# Nanobody mutations against an Asp23/Gls24 family protein

The target is an Asp23/Gls24 family envelope stress response protein from an unclassified Arthrobacter.

Target sequence: MSKDQLALRVEEIITGVEGVAGLYPARSAILAGIARTLGADETLVDVDVSGSRLAVRARIAALTDTAAPRLVREVAAAIRAGLAREPDTSSLQVTVEITVCGFADTQFS

Starting nanobody, numbered sequentially along the chain: EVQLVESGGGLVQTGGSLRLSCTASGSLFRHMPLGWYRQVPGTQYELVAGIVGRVNTKYEDSVKGRFTISRDNAKNTLYLQMNSLKPEDTGMYYCAGKLFGDEAKSWGQGTQVTVSS

Here is the predicted structure of the unmutated complex.
Amino acid sequence: MSKDQLALRVEEIITGVEGVAGLYPARSAILAGIARTLGADETLVDVDVSGSRLAVRARIAALTDTAAPRLVREVAAAIRAGLAREPDTSSLQVTVEITVCGFADTQFS
Amino acid sequence: EVQLVESGGGLVQTGGSLRLSCTASGSLFRHMPLGWYRQVPGTQYELVAGIVGRVNTKYEDSVKGRFTISRDNAKNTLYLQMNSLKPEDTGMYYCAGKLFGDEAKSWGQGTQVTVSS
């Protein structure tokens, strides 16, 4: 499984967790805008594989009434569980860093 | 830059139904919070319905139970099913949205909905 394929798989896991409103770009908004303008596919999850270690970092938006610490724990648990079921990642030492960067209520105003 | 194109508006009698569609360009559609907005003459835009992710929805009180927002990420399409239409629903309907982290919404050109008595 390629690094990009793995990032998309984790993206699907994150967006399936109740309370997650969405993902911020893995890069700054300026760099993400440039990539989109050039037509490049942008991954929203940062994935780094080094030896037997897999580091996953994501910046998420939460639904307005969601307790962020609980959401972070649930997202991290979902990522670990999902990766444990994948043949390519089931034996890797996974570290997960999830940051709540904002809330959904600002998207419609 | 995401481009949004609405369709499905038209003239319908009170009690009738319409389905609006909004087709989007861009690979990040599935992550984009999207909404339907309407403007009746002499008013500001109002959110009619919004969707975040696949299933997290919100509705303006006057359309709750009558309108349903949905998205089909495989087709890059946002829908608004409008049932039990009333003359008060008459207006120009726009789809709009922005990715998290973006400053400004992308807007469609709009599609006219007219509900006759």

All structures, and all judgments of whether a mutation helped, hurt or preserved binding, were computed rather than measured.

## Variant 1

Mutating arginine 30 to lysine, histidine 31 to arginine and glycine 101 to isoleucine was predicted to improve binding. The pose shifted, and position 30 lost its salt bridge to target Glu11. Arg31, which reaches farther than histidine, formed that bridge instead, touched target Leu8 and hydrogen-bonded to the Glu42 backbone. In CDR3, where glycine had only grazed target Tyr24, Ile101 packed against Gly22, Leu23, Tyr24, Thr106 and Gln107, plausibly adding buried surface. All three mutations were carried forward.

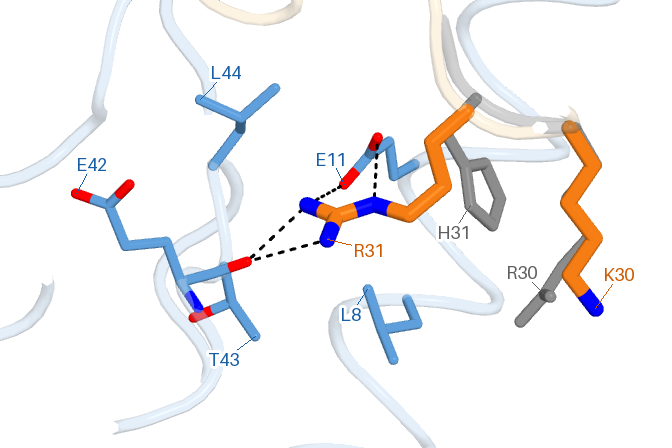
Arginine 30 to lysine and histidine 31 to arginine near target Leu8, Glu11 and Glu42, with the old binder overlaid on the new pose, old side chains gray, new ones orange and target residues blue. These views use one predicted model apiece and draw its polar contacts as dashes; the discussion ignores those that don't recur across predictions.

## Variant 2

Isoleucine 101 to threonine, with lysine 105 to histidine, was strongly disfavored by the calculation. No reliable pose emerged. Threonine offers less nonpolar surface to the patch around target Tyr24, and histidine may not reproduce lysine's hydrogen bond to the target Ser109 backbone. Either could have mattered.

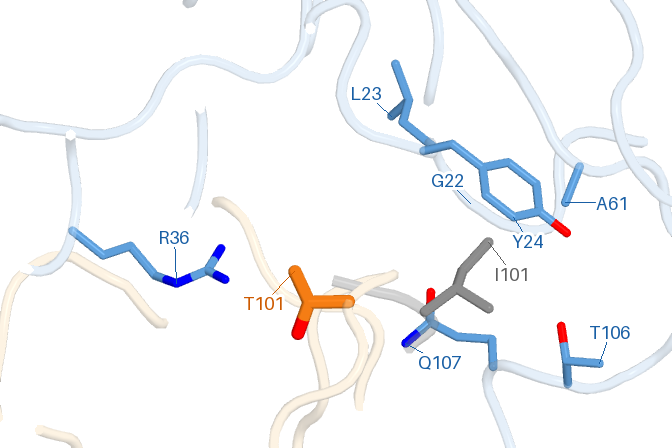
Isoleucine 101 to threonine, overlaid on the earlier pose beside target Leu23, Tyr24 and Gln107.

## Variant 3

Valine 52 to proline, lysine 98 to glycine and phenylalanine 100 to tyrosine were together predicted to impair binding severely. The complex could not be modelled with confidence. Val52 had packed on target Thr15, Ala21 and Phe108, Lys98 on Gln107, and Phe100 around Pro25 and Leu44. Proline restricts a backbone and glycine loosens it, so CDR2 or CDR3 may have changed shape.

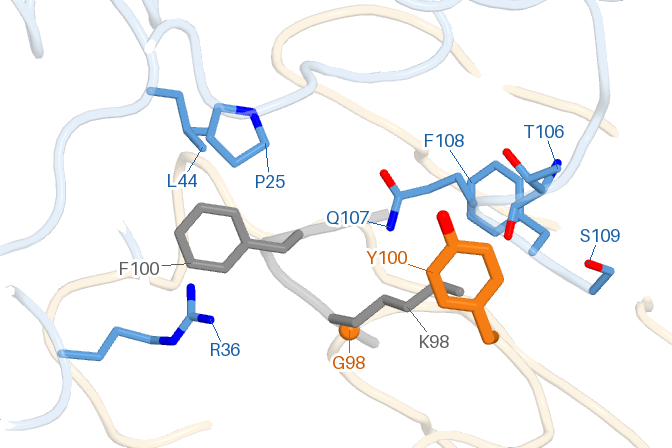
Lysine 98 to glycine and phenylalanine 100 to tyrosine, overlaid on the earlier pose near target Pro25, Leu44 and Gln107.

## Variant 4

This variant changed leucine 34 to tyrosine, glycine 50 to asparagine and asparagine 56 to lysine, and the calculation heavily disfavored it. No dependable pose was found. Binder Asn56 had hydrogen-bonded to the backbone of target Thr15, Val17 and Gly19, an arrangement that suits a short amide and that lysine probably could not copy. The other two positions had only brushed target Phe108.

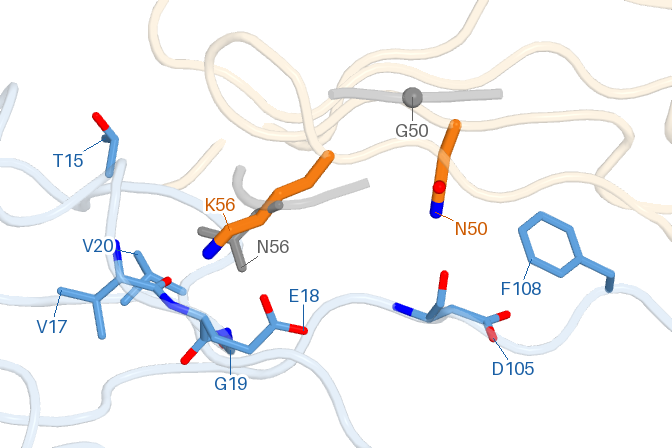
Glycine 50 to asparagine and asparagine 56 to lysine, with target Thr15, Val17, Gly19 and Phe108.

## Variant 5

With glycine 35 to serine, valine 52 to phenylalanine and lysine 98 to threonine, binding was predicted to be greatly impaired. The placement was uncertain. A ring may not have fitted where Val52 lay between target Thr15, Ala21 and Phe108, and threonine may have been too short to cover Gln107 as Lys98 did. Gly35 had made little contact.

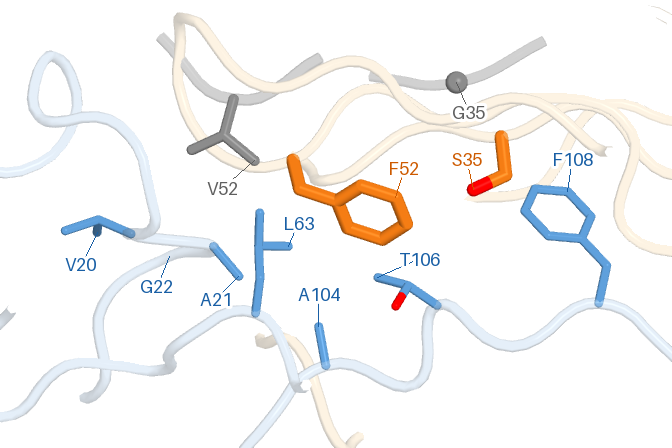
Glycine 35 to serine and valine 52 to phenylalanine near target Ala21 and Phe108.

## Variant 6

Glycine 35 to arginine and lysine 105 to glutamine left predicted binding about the same. Neither new residue touched the target consistently. Position 105 gave up its contacts with target Phe108 and Ser109, and binder Pro33 and Val52 also left Phe108, while binder Asp102 gained target Tyr24. The contacts of Lys105 therefore looked dispensable here. The best design so far remained variant 1.

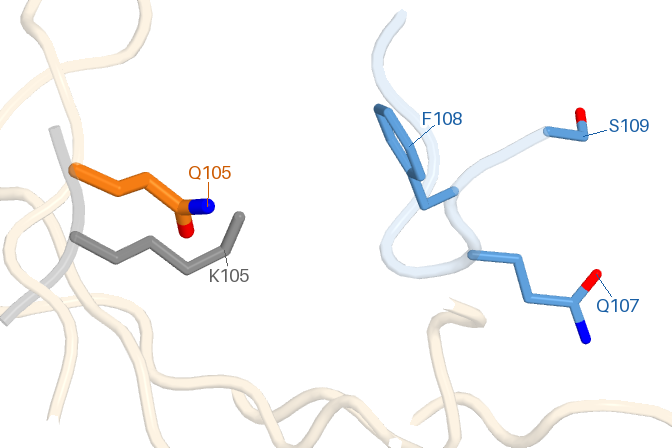
Lysine 105 to glutamine beside target Gln107, Phe108 and Ser109.

## Variant 7

Changing arginine 31 to phenylalanine, lysine 98 to arginine and isoleucine 101 to glycine was predicted to impair binding sharply. No convincing complex resulted. Phenylalanine cannot form a salt bridge with target Glu11, and glycine has no side chain to lay against Leu23 and Tyr24. These seemed likelier causes than the charge-preserving swap beside target Gln107.

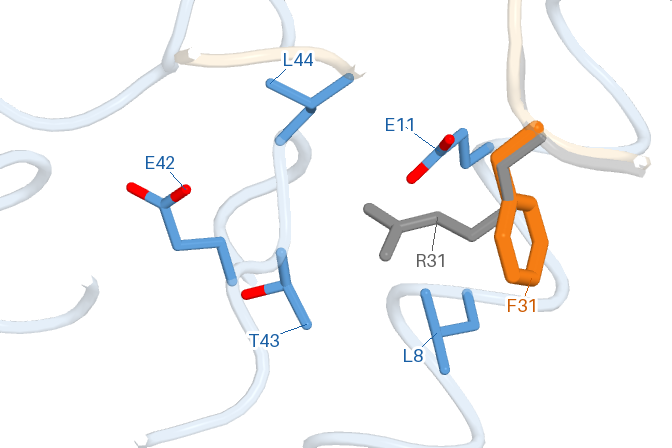
Arginine 31 to phenylalanine, overlaid on the earlier pose near target Leu8, Glu11 and Glu42.

## Variant 8

Arginine 54 to asparagine in CDR2, with aspartate 102 to glutamate in CDR3, was favored by the calculation. Neither position held a steady contact with the target before or after, so the contacts did not explain the gain. Both mutations joined the best design so far.

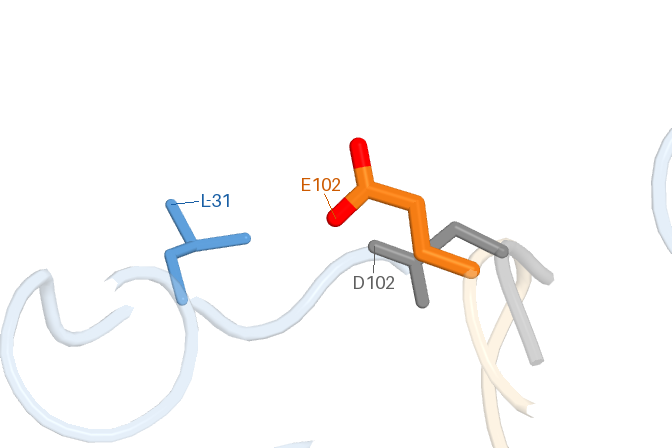
Aspartate 102 to glutamate, shown with target Leu31.

## Variant 9

Three neighboring CDR3 mutations, leucine 99 to phenylalanine, phenylalanine 100 to isoleucine and isoleucine 101 to valine, were strongly disfavored by the calculation. Position 99 left target Leu44. Position 100 moved from Pro25 and Leu44 to the Leu23, Tyr24 and Gln107 patch that Ile101 had occupied, while Val101 moved to target Pro25 and Ala32. The loop stayed hydrophobic but sat differently, suggesting that shape mattered as well as chemistry.

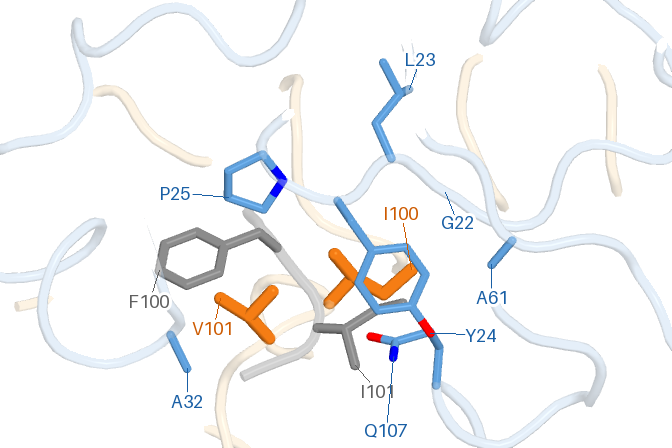
Phenylalanine 100 to isoleucine and isoleucine 101 to valine near target Leu23, Tyr24, Pro25 and Gln107.

## Variant 10

Leucine 28 to isoleucine, lysine 98 to leucine and lysine 105 to histidine were predicted to impair binding substantially. The model settled on no clear pose. Both lysines had hydrogen-bonded to the target Ser109 backbone, and Lys98 had also packed on Gln107, whereas Leu28 had no lasting contact. Altering both lysines at once may have loosened the hold on the target's C-terminal end.

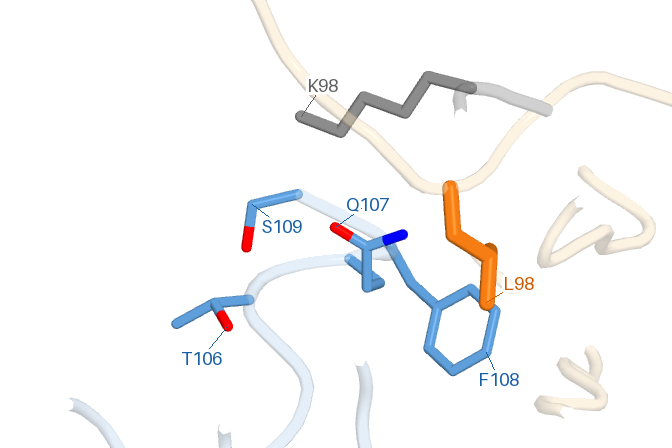
Lysine 98 to leucine, overlaid on the earlier pose beside target Gln107, Phe108 and Ser109.

## Variant 11

When leucine 28 was changed to histidine and glutamate 102 to tyrosine, the calculation disfavored the result by a wide margin. No trustworthy pose remained. Neither original residue had touched the target steadily, so lost contacts offered no explanation.

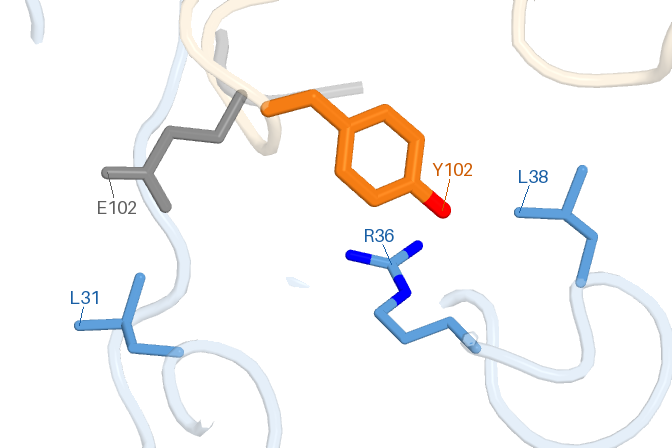
Glutamate 102 to tyrosine, with target Leu31, Arg36 and Leu38.

## Variant 12

Serine 27 to proline, threonine 57 to asparagine and isoleucine 101 to asparagine were predicted to impair binding markedly. Positions 27 and 57 made at most glancing contacts, before or after. Polar Asn101 only skimmed target Tyr24, giving up isoleucine's packing on Leu23, Thr106 and Gln107. The pose shifted, and binder Val52 and Asn56 lost target Thr15. This was consistent with a need for nonpolar bulk at position 101.

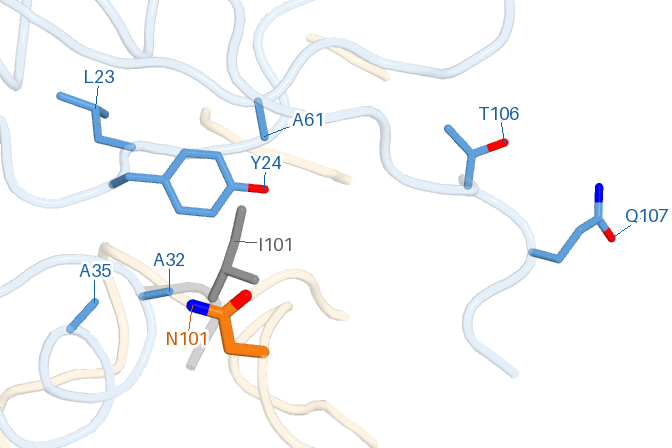
Isoleucine 101 to asparagine near target Leu23, Tyr24, Thr106 and Gln107.

## Variant 13

The combination of leucine 28 to asparagine, asparagine 56 to glutamate and phenylalanine 100 to isoleucine was heavily disfavored by the calculation. Its pose was unreliable. Glutamate cannot donate hydrogen bonds to backbone carbonyls in the target's Thr15 to Val20 stretch, and might be repelled by Glu18. The ring that had packed on target Pro25 and Leu44 was also gone.

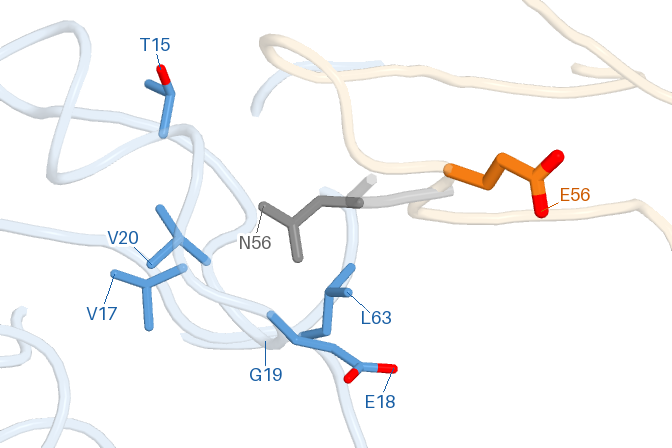
Asparagine 56 to glutamate, overlaid on the earlier pose beside target Thr15 through Val20.

## Variant 14

Proline 33 to phenylalanine, asparagine 56 to serine and phenylalanine 100 to leucine were predicted to leave binding roughly unchanged. In a shifted pose, Ser56 kept the hydrogen bond to target Gly19 but lost the neighboring ones. Phe33 packed on target Ala21, Ala104 and Phe108, and Leu100 moved to Gly22, Leu23, Tyr24 and Ala61. New packing may have offset the lost bonds. Variant 8 remained the best design so far.

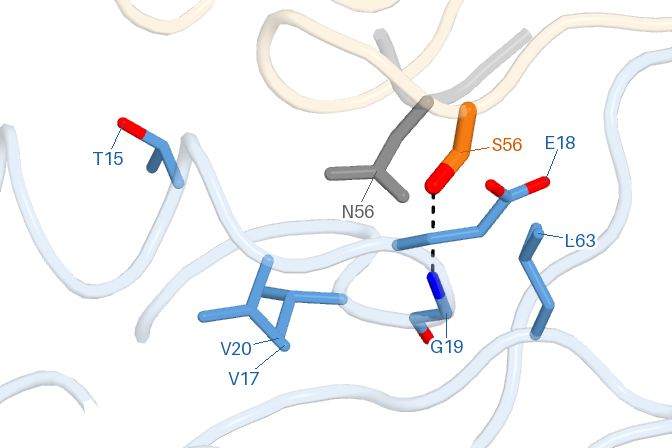
Asparagine 56 to serine, with target Thr15, Val17, Gly19 and Leu63.

## Variant 15

For glycine 50 to aspartate, glycine 53 to arginine and leucine 99 to isoleucine, the calculation predicted severely impaired binding. It gave no credible pose. The CDR2 glycines had lightly touched target Phe108 and Thr15, respectively, and charged side chains may have crowded those spots. Isoleucine's different branching could also have disturbed the packing of Leu99 on target Leu44.

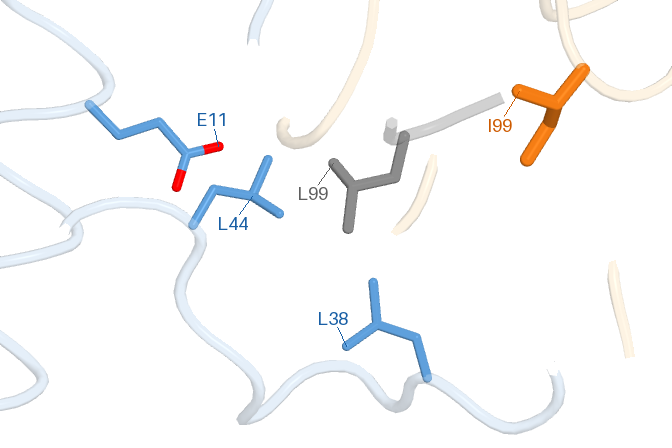
Leucine 99 to isoleucine, overlaid on the earlier pose near target Glu11, Leu38 and Leu44.

## Variant 16

Proline 33 to leucine, isoleucine 51 to phenylalanine and lysine 105 to serine were disfavored by the calculation. Leu33 kept target Phe108 but lost Gln107, Phe51 made only a faint contact, and short Ser105 lacked the hydrogen bond to target Ser109. Since variant 6 had tolerated losing that bond, the accompanying pose shift may have mattered more: binder Leu47 left target Phe108, and binder Val52 left target Thr15.

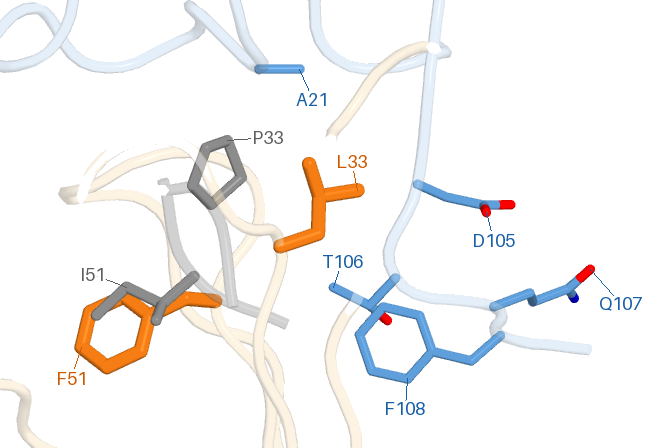
Proline 33 to leucine and isoleucine 51 to phenylalanine near target Thr106, Gln107 and Phe108.

## Variant 17

Arginine 31 to phenylalanine, lysine 98 to arginine and isoleucine 101 to glycine, now applied to variant 8, were again predicted to impair binding greatly. As in variant 7, the pose was uncertain. Asn54 and Glu102 in the binder apparently could not compensate for removing the salt bridge to target Glu11 and the packing around Tyr24.

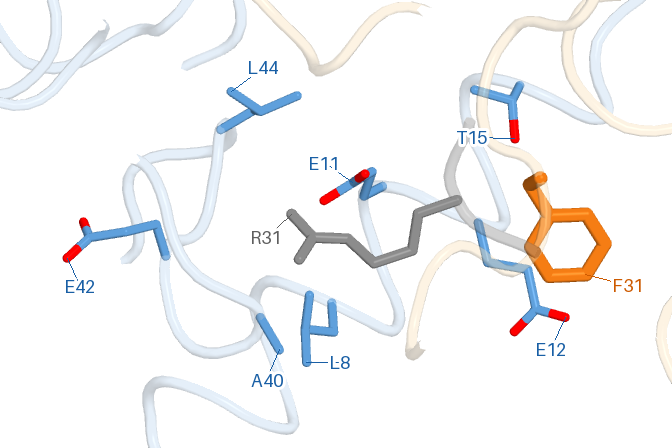
Arginine 31 to phenylalanine, overlaid on the earlier pose near target Leu8, Glu11, Glu12 and Glu42.

## Variant 18

Isoleucine 51 to leucine, lysine 98 to tryptophan and phenylalanine 100 to tyrosine were predicted to improve binding. Trp98 gave up lysine's hydrogen bonds but packed on target Phe108 as well as Gln107, a setting suited to a broad aromatic ring. The backbones of binder Glu102 and Glu103 now bonded to target Gln107. Tyr100 kept target Pro25 and Leu44 and added Leu38, so tyrosine alone was unlikely to explain variant 3. Position 51 still only grazed target Phe108. All three mutations were kept, their separate contributions unknown.

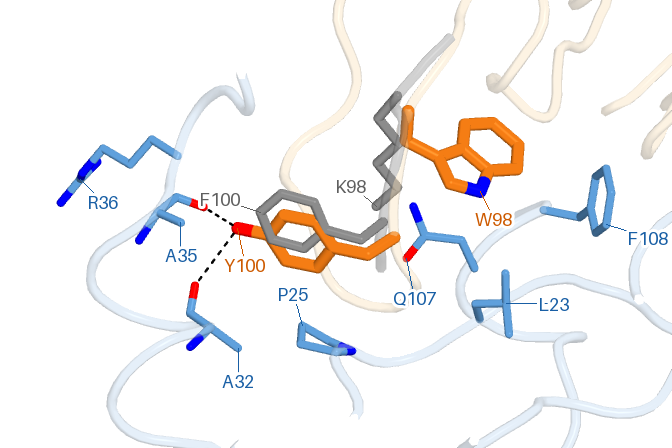
Lysine 98 to tryptophan and phenylalanine 100 to tyrosine, with target Pro25, Gln107 and Phe108.

## The best design and what the target wants

Variant 18, which also carried the mutations of variants 1 and 8, was the best overall. It had a confidently modelled interface and was predicted to bind far better than the starting nanobody.

Final sequence: EVQLVESGGGLVQTGGSLRLSCTASGSLFKRMPLGWYRQVPGTQYELVAGLVGNVNTKYEDSVKGRFTISRDNAKNTLYLQMNSLKPEDTGMYYCAGWLYIEEAKSWGQGTQVTVSS

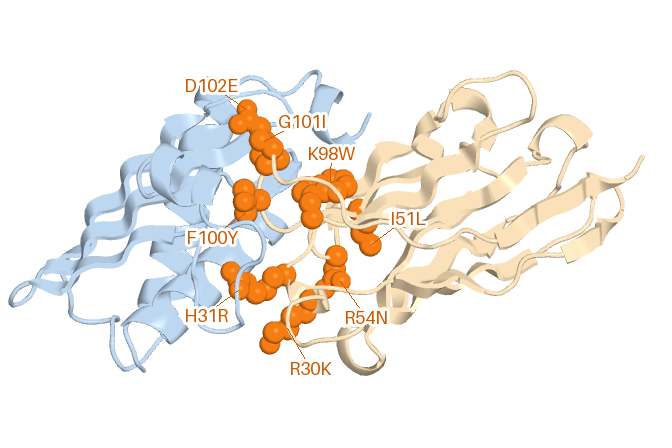
The whole final complex, with the target pale blue, the binder pale orange and side chains that differ from the start as orange spheres.

The predictions favored a largely hydrophobic and aromatic CDR3: isoleucine at 101 against target Gly22 to Tyr24, an aromatic ring at 100 against Pro25, Leu38 and Leu44, and tryptophan at 98 against Gln107 and Phe108. Binder Tyr37, Leu47, Val52 and Lys58 completed the packing around target Phe108. The favored polar anchors were arginine at 31, paired with target Glu11, and a small, neutral hydrogen-bonding residue at 56 facing the target's Thr15 to Val20 backbone. Asparagine served there, and serine was tolerated in one combination.

The calculation disfavored variants with smaller or polar residues at 101, phenylalanine at 31, a charge at 56, proline or phenylalanine at 52, or a polar side chain in place of Gly50. Because every variant combined mutations, these preferences are inferences from groups of changes.